The target was a TIGR02647 family protein from Gammaproteobacteria, with this sequence: MPYHDNVVDELNLLVKFNLRSMQEGIKVHHDAEISLVEAAERLHSKGMITQIDGGYLTDRGVETAEKAHALVAALEVKMY

The starting design was an antibody Fv, with VH and VL each numbered sequentially: VH: QITLKESGPTLVKPTQTLTLTCTVSGFSLPDKGVHWIRQPPGKALEWLGVIYPLNTKFYNAAFMSRLTITKDNSKNQVVLTMNNMDPVDTATYYCARPGSLINAFAYWGQGTLVTVSS VL: DIQMTQSPSSLSASVGDRVTITCKASQDIDKRLAWYQQKPGKAPKLLIYDATKLHTGVPDRFSGSGYGTDFTFTISSLQPEDIATYFCQQSRRDPYTFGQGTKLEIK

This is the structural model for those sequences.
């Protein structure tokens, strides 16, 4: 099942990063929801963000995040 | 084998537009971003910008008003366009990319010297 | 922008000497620092990434250390082929910025 909960949590965090500027990072506080804290740890271990609690997207992170944004945009097109 | 090679004019007059092409091999532009970096003679390298697989782009703010990066995936080409060239823009221009899991520029083109003078 | 300040700007040493170059970032960059070697007329060559990790094919006489704002690059025993300019680069955030370089010469 390719969209299990861990993958969804990681995708949701990736799309929170601002792809207009790499100077706007994210900080996931240690007292945030546990699923979000653990998603940040997994993204860091996969080389997608610069710090275990967020930071900035790496090159690999940007490459992954732009695909995640494109998928969300395609699925959220309003039907009339 | 991953390679990058810059091509384009080596002499440009002030106010003219520079167009440089980076031709890549050994990897696919839909998979990896490509950066442009320049080095004025005897000076530090300056990062210019990057284009990513789905056209996300970041530009160094110092150059953003006159800098455009585009690509053609089918030709394995990334194109740098810089408007309103000035003699201070004389530099060796490189295209480069990071290693696959390395957040540092493991692969560089040989560079092309662009001289801006009358 | 994050400024990268190297010292010294130039250095003369003998073959076999231990050479040390420092790089200071104007802001905390964690371990997001690379070291490059550049010989005249050539593209930079990556030596060290993530402050301490040796890139594939780089001799182990090269090493790096540091975290945060203060970083050190070391050649444990200088060889004749190490004549080059060495510089650091931060990749913590855009614009990526480079040190001005340290020109290394053999006495």
């Amino acid at each position: 099942m390719p969209y299990h909960d861990n993958v969804v949590d990681e995708l949701n965090l990736l799309v929170k990063f601002n792809l207009r500027s790499m100077q706007e990072g994210i900080k996931v506080h240690h007292d945030a929801e546990i699923s979000l804290v653990e998603a940040a740890e997994r993204l860091h271990s996969k080389g997608m963000i610069t710090q275990i609690d967020g930071g900035y997207l790496t090159d690999r992170g940007v490459e992954t995040a732009e695909k995640a944004h494109a998928l969300v945009a395609a699925l959220e097109v309003k039907m009339y | 084998q991953i390679t990058l090679k810059e091509s384009g004019p080596t002499l440009v007059k002030p106010t003219q537009t520079l167009t440089l092409t980076c031709t890549v091999s050994g990897f696919s532009l839909p998979d990896k971003g490509v950066h442009w970096i320049r080095q004025p003679p005897g000076k530090a390298l300056e990062w210019l910008g990057v284009i990513y697989p789905l056209n996300t782009k970041f530009y160094n703010a110092a150059f953003m008003s006159r800098l455009t990066i585009t690509k053609d995936n089918s030709k394995n080409q990334v194109v740098l366009t810089m408007n309103n060239m000035d003699p201070v823009d004389t530099a060796t221009y490189y295209c480069a990319r990071p290693g696959s899991l390395i957040n540092a520029f493991a692969y560089w083109g040989q560079g092309t010297l662009v001289t801006v003078s009358s | 922008d994050i400024q990268m300040t190297q010292s010294p700007s130039s250095l003369s040493a003998s073959v076999g000497d231990r050479v040390t170059i420092t790089c200071k970032a104007s802001q905390d960059i964690d371990k997001r620092l690379a070291w490059y070697q550049q010989k005249p007329g050539k593209a930079p060559k990556l030596l060290i990434y993530d402050a301490t990790k040796l890139h594939t094919g780089v001799p182990d006489r090269f090493s790096g250390s540091g975290y945060g704002t203060d970083f050190t690059f070391t050649i444990s025993s200088l060889q004749p082929e190490d004549i080059a300019t060495y510089f650091c680069q931060q990749s913590r955030r855009d614009p990526y910025t480079f040190g001005q370089g340290t020109k290394l010469e053999i006495k």

All the structures and binding outcomes here were predicted by computation, and none was measured in an experiment.

The first round made the edit VH F58D, which scored far below the starting design. F58, in CDR-H2, had rested its ring against target L19, R20, S21, M22 and V62. With aspartate there, the antibody could not be placed on the target with confidence. A short, charged side chain was probably a poor substitute for an aromatic ring on this largely hydrophobic patch.

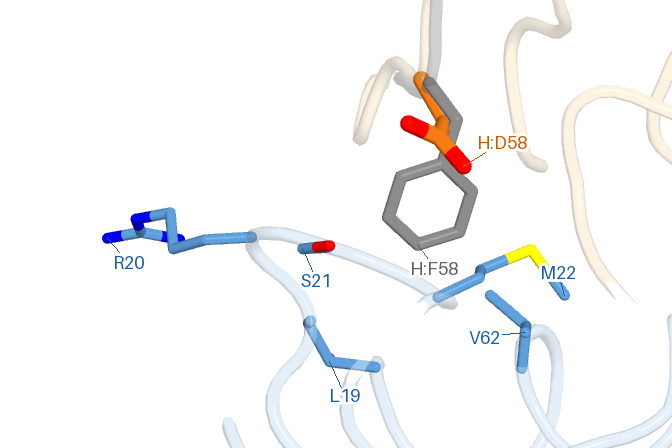
VH F58D is laid onto the earlier pose, with the old side chain gray, the new one orange, and target L19, R20, S21, M22 and V62 blue. These views use one predicted model apiece and draw its polar contacts as dashes; the description keeps to bonds found in a majority of the models.

Round two tried VH H35D, and the calculation strongly disfavored it. The CDR-H1 histidine had formed a hydrogen bond with target D59. The variant gave no reliable complex to inspect, but the edit would have set one carboxylate next to another, plausibly turning an attraction into a repulsion. The starting design remained the current lead.

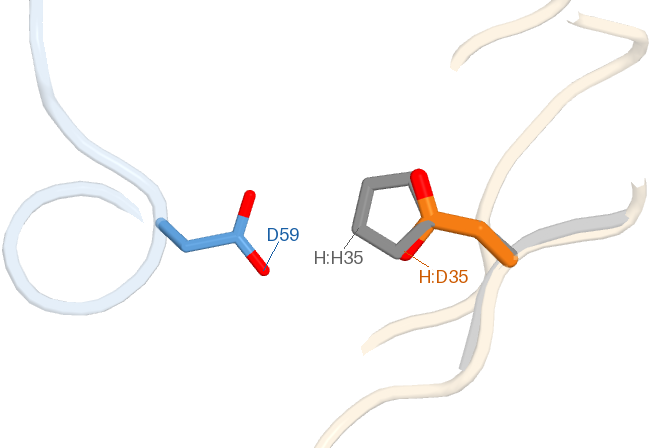
VH H35D is overlaid on the earlier pose beside target D59.

In round three the edit was VL R32W, and predicted affinity increased. The arginine, in CDR-L1, had packed only against target T50. Tryptophan spread across target G47, T50 and T58 and donated a hydrogen bond to the T50 backbone, while nearby VL D30 gained a hydrogen bond to target H44. An indole offers both a broad face and an NH group, which seemed to suit these target loops. This variant became the current lead.

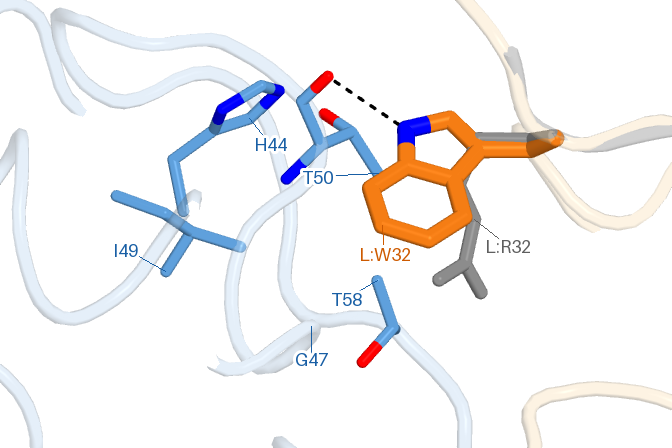
VL R32W is shown with target H44, G47, I49, T50 and T58, the old binder laid onto the new pose.

Round four introduced VH L54N, which was predicted to be severely damaging. In CDR-H2, L54 had lain against target E66 and K67, and its backbone had hydrogen-bonded to E66. The asparagine variant had no dependable binding position. Glutamate and lysine carry nonpolar stretches beneath their charged tips, and leucine presumably covered these better than a small amide could.

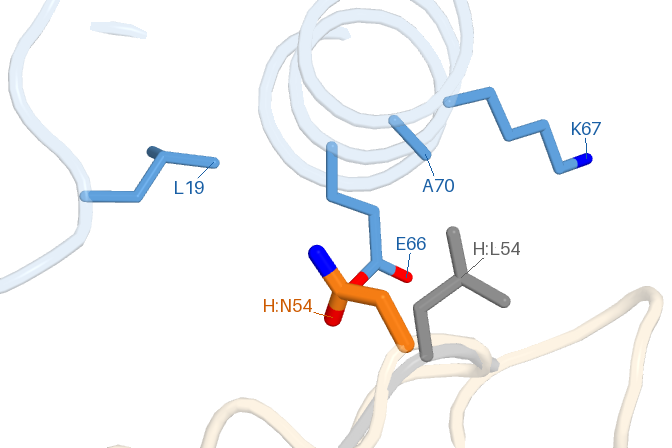
VH L54N is placed on the earlier pose near target L19, E66, K67 and A70.

Round five, VH Y52R, scored far below the current lead. This CDR-H2 tyrosine had hydrogen-bonded to target D59 and packed along the helix at D59, V62 and E63. Arginine still lay against V62 and E63, and it formed a salt bridge with D59. Elsewhere, however, VH F58 came away from target V62, VH N103 lost its hydrogen bond to the target D59 backbone, and VL R92 lost its bond to target Q51. A complementary charge apparently could not make up for the ring and the arrangement around it.

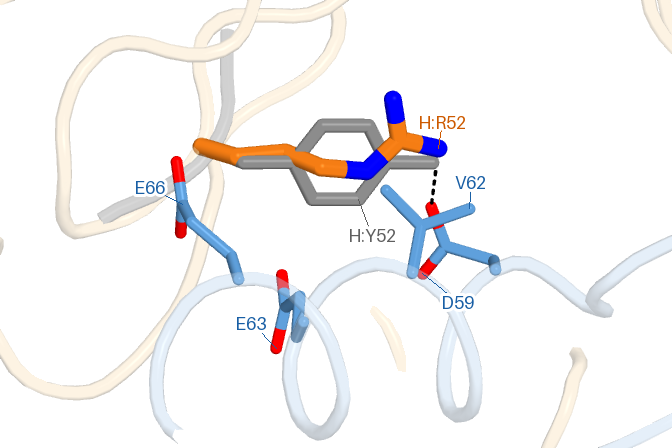
VH Y52R is shown against target D59, V62, E63 and E66.

Round six put VH Y52G at the same position, and predicted affinity decreased sharply. Glycine removed both the hydroxyl that had reached target D59 and the ring that had covered the helix, and no trustworthy complex emerged. Together with the arginine result, this suggested that the site depended on the particular shape and chemistry of tyrosine. Neither edit was kept.

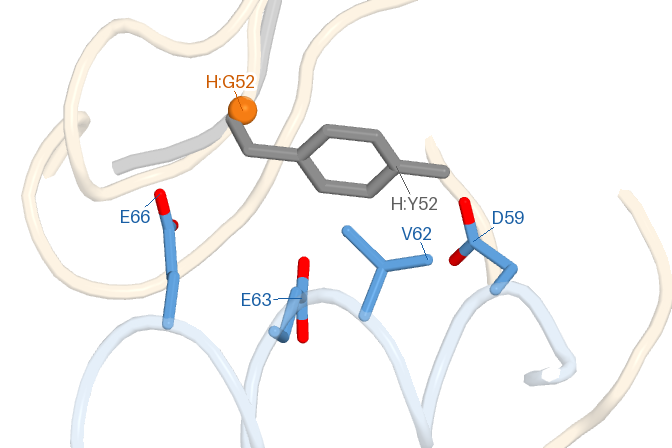
VH Y52G is overlaid on the earlier pose with target D59, V62, E63 and E66.

Round seven moved to CDR-H3 with VH N103P, which was heavily disfavored by the calculation. In the current lead, N103 hydrogen-bonded to the target backbone at G47, D59 and R60 and to the T58 side chain, and it packed against T58 and R60. With proline, the placement of the antibody became uncertain. Proline has no polar side chain and also constrains the backbone, so either property could have been responsible.

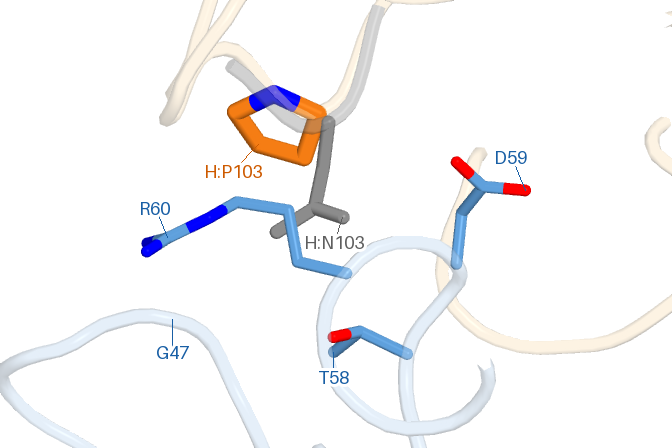
VH N103P is laid onto the earlier pose among target G47, T58, D59 and R60.

Round eight tested VL R92A, and predicted affinity increased greatly. The CDR-L3 arginine had packed against target T50 and Y56 and hydrogen-bonded to Q51, whereas alanine only grazed T50 and Y56. The contacts alone did not explain the gain. One possibility was that confining a long, charged side chain there cost more than its interactions returned. The edit joined VL R32W in the current lead.

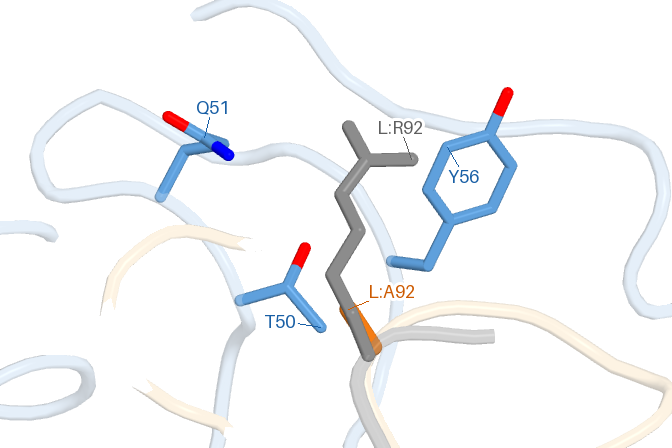
VL R92A is shown beside target T50, Q51 and Y56.

In round nine, VH T56D was predicted to be highly damaging. T56, in CDR-H2, had hydrogen-bonded to target E66 through both its backbone and its side chain. The variant could not be positioned reliably. As with VH H35D, the likely problem was that a hydrogen-bond donor facing a target acid had itself become an acid.

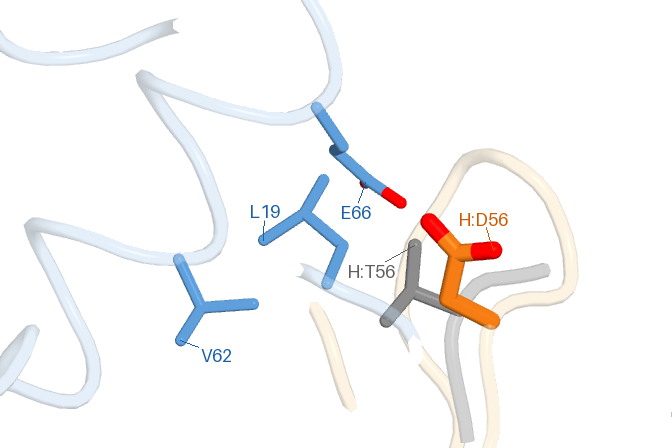
VH T56D is placed on the earlier pose next to target L19, V62 and E66.

Round ten made the edit VH N103M, which scored below the current lead. Methionine stayed against target T58 but gave up the packing on R60 and the hydrogen bonds to the backbone of G47, D59 and R60. VH K32 gained packing against target E63, as did VH T56 against target V62. Those additions seemingly did not repay the loss of a polar partner for the target backbone, and the asparagine stayed.

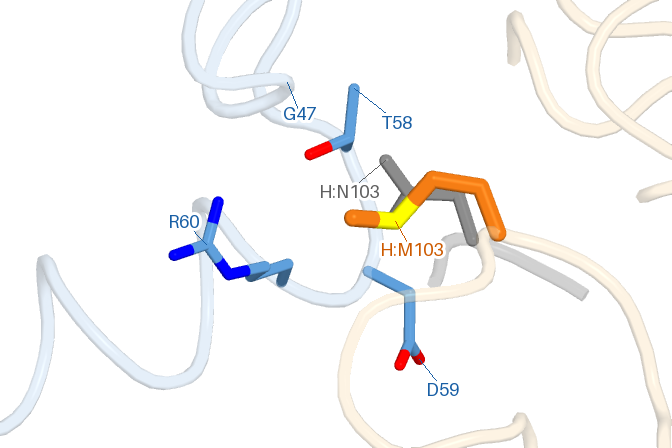
VH N103M is shown among target G47, T58, D59 and R60.

Round eleven, VH L101T, was predicted to be tolerated, with essentially no change. Threonine packed against target R60, as the CDR-H3 leucine had done. Meanwhile VH N103 stopped packing against that arginine, and VH K32 gained packing against target E63. A smaller, more polar residue appeared to be enough here, but it offered no advantage and was not carried forward.

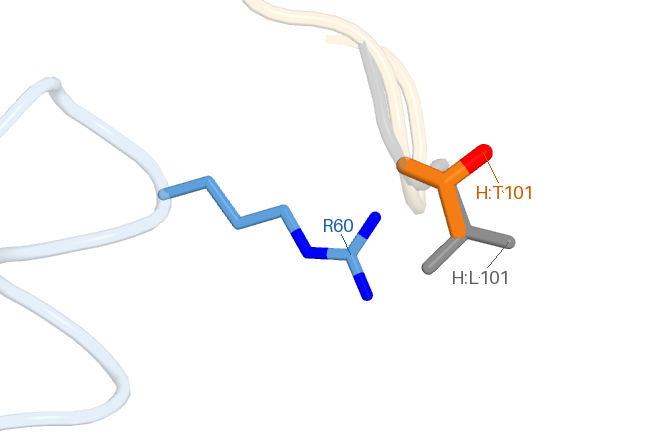
VH L101T is shown next to target R60.

Round twelve introduced VH P98R, which scored about level with the current lead. The CDR-H3 proline had only brushed target D59. Arginine packed against target D59 and R60 and formed salt bridges with D59 and E63, but it also brought its positive charge close to R60. VH K32 lost its own bridge to target E63, and VH N103 traded packing on target R60 for a hydrogen bond to T58. Gains and costs may have cancelled, and the proline was retained.

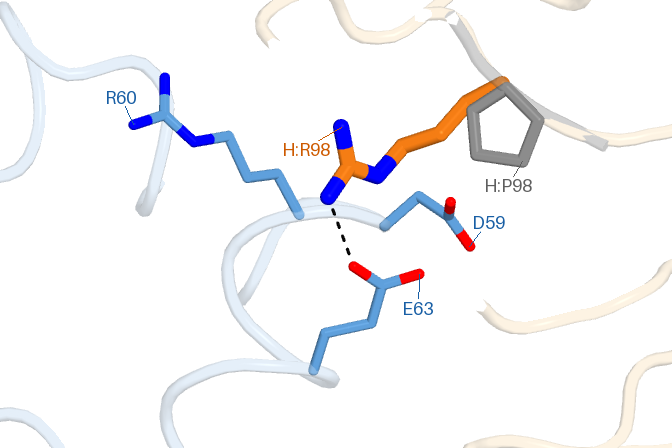
VH P98R is shown with target D59, R60 and E63.

With VH K32N in round thirteen, predicted affinity decreased. The CDR-H1 lysine had formed a salt bridge with target E63, which the shorter, neutral asparagine hardly reached. This suggested that a positive charge on a long side chain was useful opposite the acidic helix, and the current lead kept its lysine.

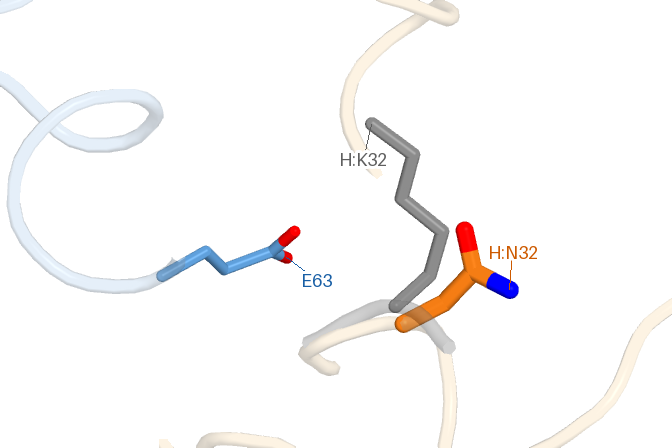
VH K32N is shown opposite target E63.

Round fourteen tried VH N103Q, and the calculation neither favored nor disfavored it. Glutamine kept the packing on target T58 and the hydrogen bond to the D59 backbone, though not the bonds to G47 and R60. VH K32, T56 and P98 gained packing against target E63, V62 and D59 respectively, while VL W32 came away from target G47. Since glutamine is about the size of methionine, its polar amide was the likelier reason it fared better. The current lead was unchanged.

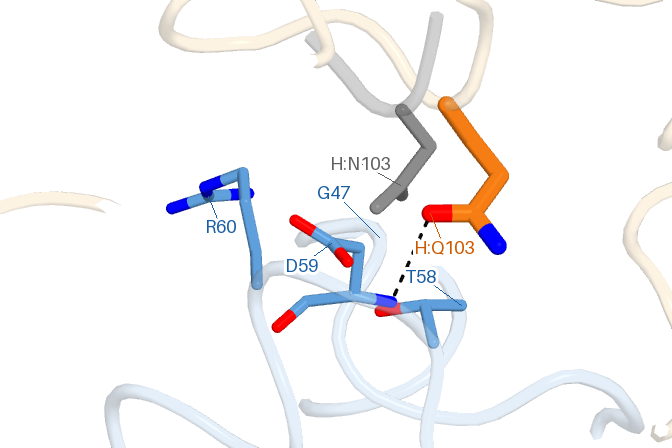
VH N103Q is shown beside target G47, T58, D59 and R60.

In round fifteen, VL D94R was predicted to be advantageous. The CDR-L3 aspartate had simply rested against target M22. Arginine preserved that contact, hydrogen-bonded to the backbone of target L57 and formed a salt bridge with target D59. The VH contacts shifted too: the VH N55 backbone bonded to target E66, and VH T56 packed against target V62 and E66. In exchange, VH F58 left target V62, VH L101 left target R60, and VH N103 lost its bond to the target D59 backbone. Reaching the acid with a positive charge probably drove the gain, and the edit entered the current lead.

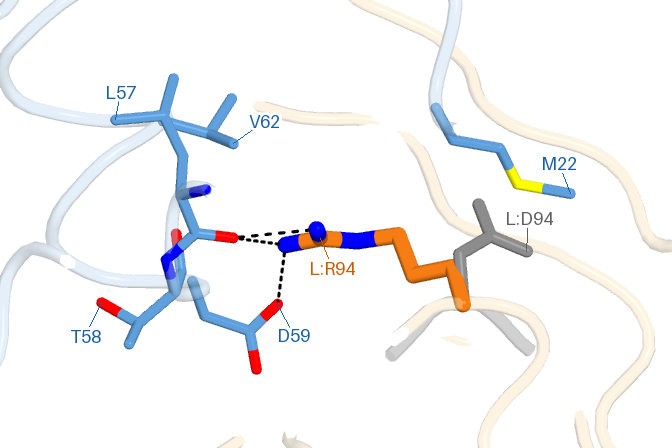
VL D94R is shown with target M22, L57, T58, D59 and V62.

Round sixteen, VL D28G, left predicted affinity about the same. This CDR-L1 aspartate had made only glancing contact with target Q51, and glycine had no consistent partner. The position seemed too peripheral to matter much, and the edit was not adopted.

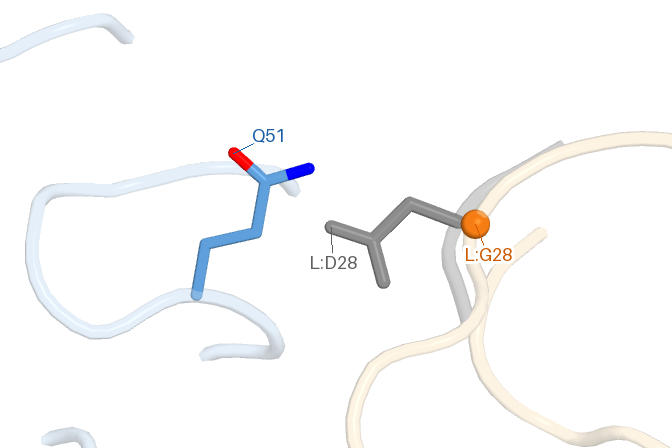
VL D28G is shown near target Q51.

Round seventeen tested VH N103D, which was predicted to be tolerated without improving on the current lead. Asparagine's hydrogen bonds to the backbone of target G47 and R60, and its packing on T58, gave way to a salt bridge with R60. VH L101 also regained contact with that arginine. Unlike the aspartates tried earlier, this one found a positive partner, which may have offset the losses. The current lead still carried asparagine.

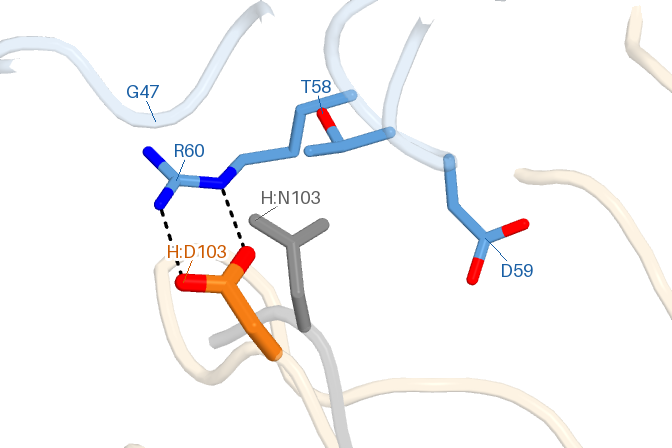
VH N103D is shown among target G47, T58, D59 and R60.

In round eighteen, VL D30H scored roughly even with the current lead. The CDR-L1 aspartate had hydrogen-bonded to target H44, while histidine leaned against target Q51 instead. VH L101 regained target R60, and the VL R94 backbone bonded to target Q23. Against that, the VH N55 bond and VH T56 packing at target E66 disappeared, as did the bond from VH N103 to the target G47 backbone. It looked like an even exchange, and the edit was left out.

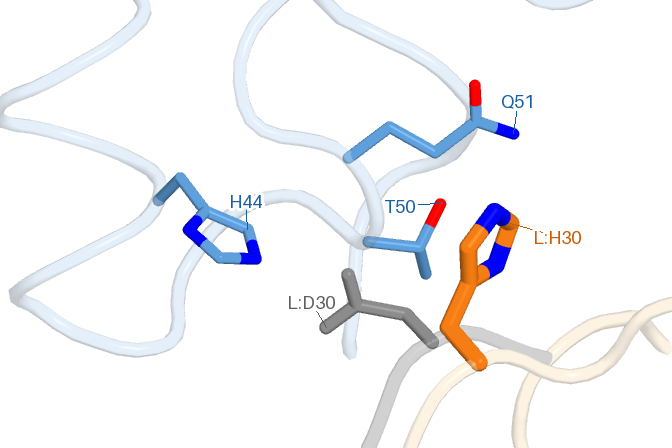
VL D30H is shown with target H44, T50 and Q51.

The best design of the series therefore combined VL R32W, R92A and D94R with an unchanged VH, and it scored far above the start, with a confidently predicted interface. This was its sequence: VH: QITLKESGPTLVKPTQTLTLTCTVSGFSLPDKGVHWIRQPPGKALEWLGVIYPLNTKFYNAAFMSRLTITKDNSKNQVVLTMNNMDPVDTATYYCARPGSLINAFAYWGQGTLVTVSS VL: DIQMTQSPSSLSASVGDRVTITCKASQDIDKWLAWYQQKPGKAPKLLIYDATKLHTGVPDRFSGSGYGTDFTFTISSLQPEDIATYFCQQSARRPYTFGQGTKLEIK

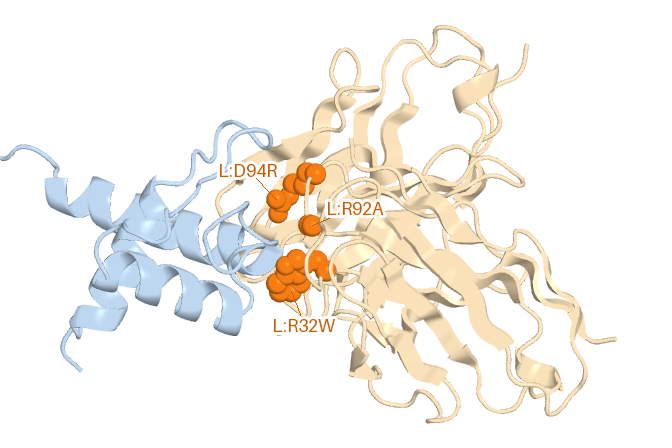
The whole final complex is shown with the target pale blue, the binder pale orange, and the side chains that differ from the start as orange spheres.

Taken together, the predictions favored a binder that met the target's acidic helix, at D59, E63 and E66, with hydrogen-bond donors and positive charges. VH H35, VH Y52, VL R94 and VL Y96 converged on target D59, VH K32 paired with target E63, and VH T56 bonded to target E66. They also favored well-fitted nonpolar surfaces: tyrosine at VH 52 and leucine at VH 54 along the helix, phenylalanine at VH 58 against target L19 and M22, and tryptophan at VL 32 over target G47 and T50. VH 103 did best with a polar side chain, whether asparagine, glutamine or aspartate, and VL 92 did much better with a small alanine than with arginine. VH 98, VH 101, VL 28 and VL 30 each accepted the one alternative tried.

The predictions argued against acids facing target D59, E66 or the hydrophobic patch, against shortening VH K32 to a neutral residue, and against proline or methionine at VH 103. Nor did they reward every added salt bridge. Arginine reached target D59 from VH 52, VH 98 and VL 94, but was favored only at VL 94, where it replaced an acid and kept that position's existing packing.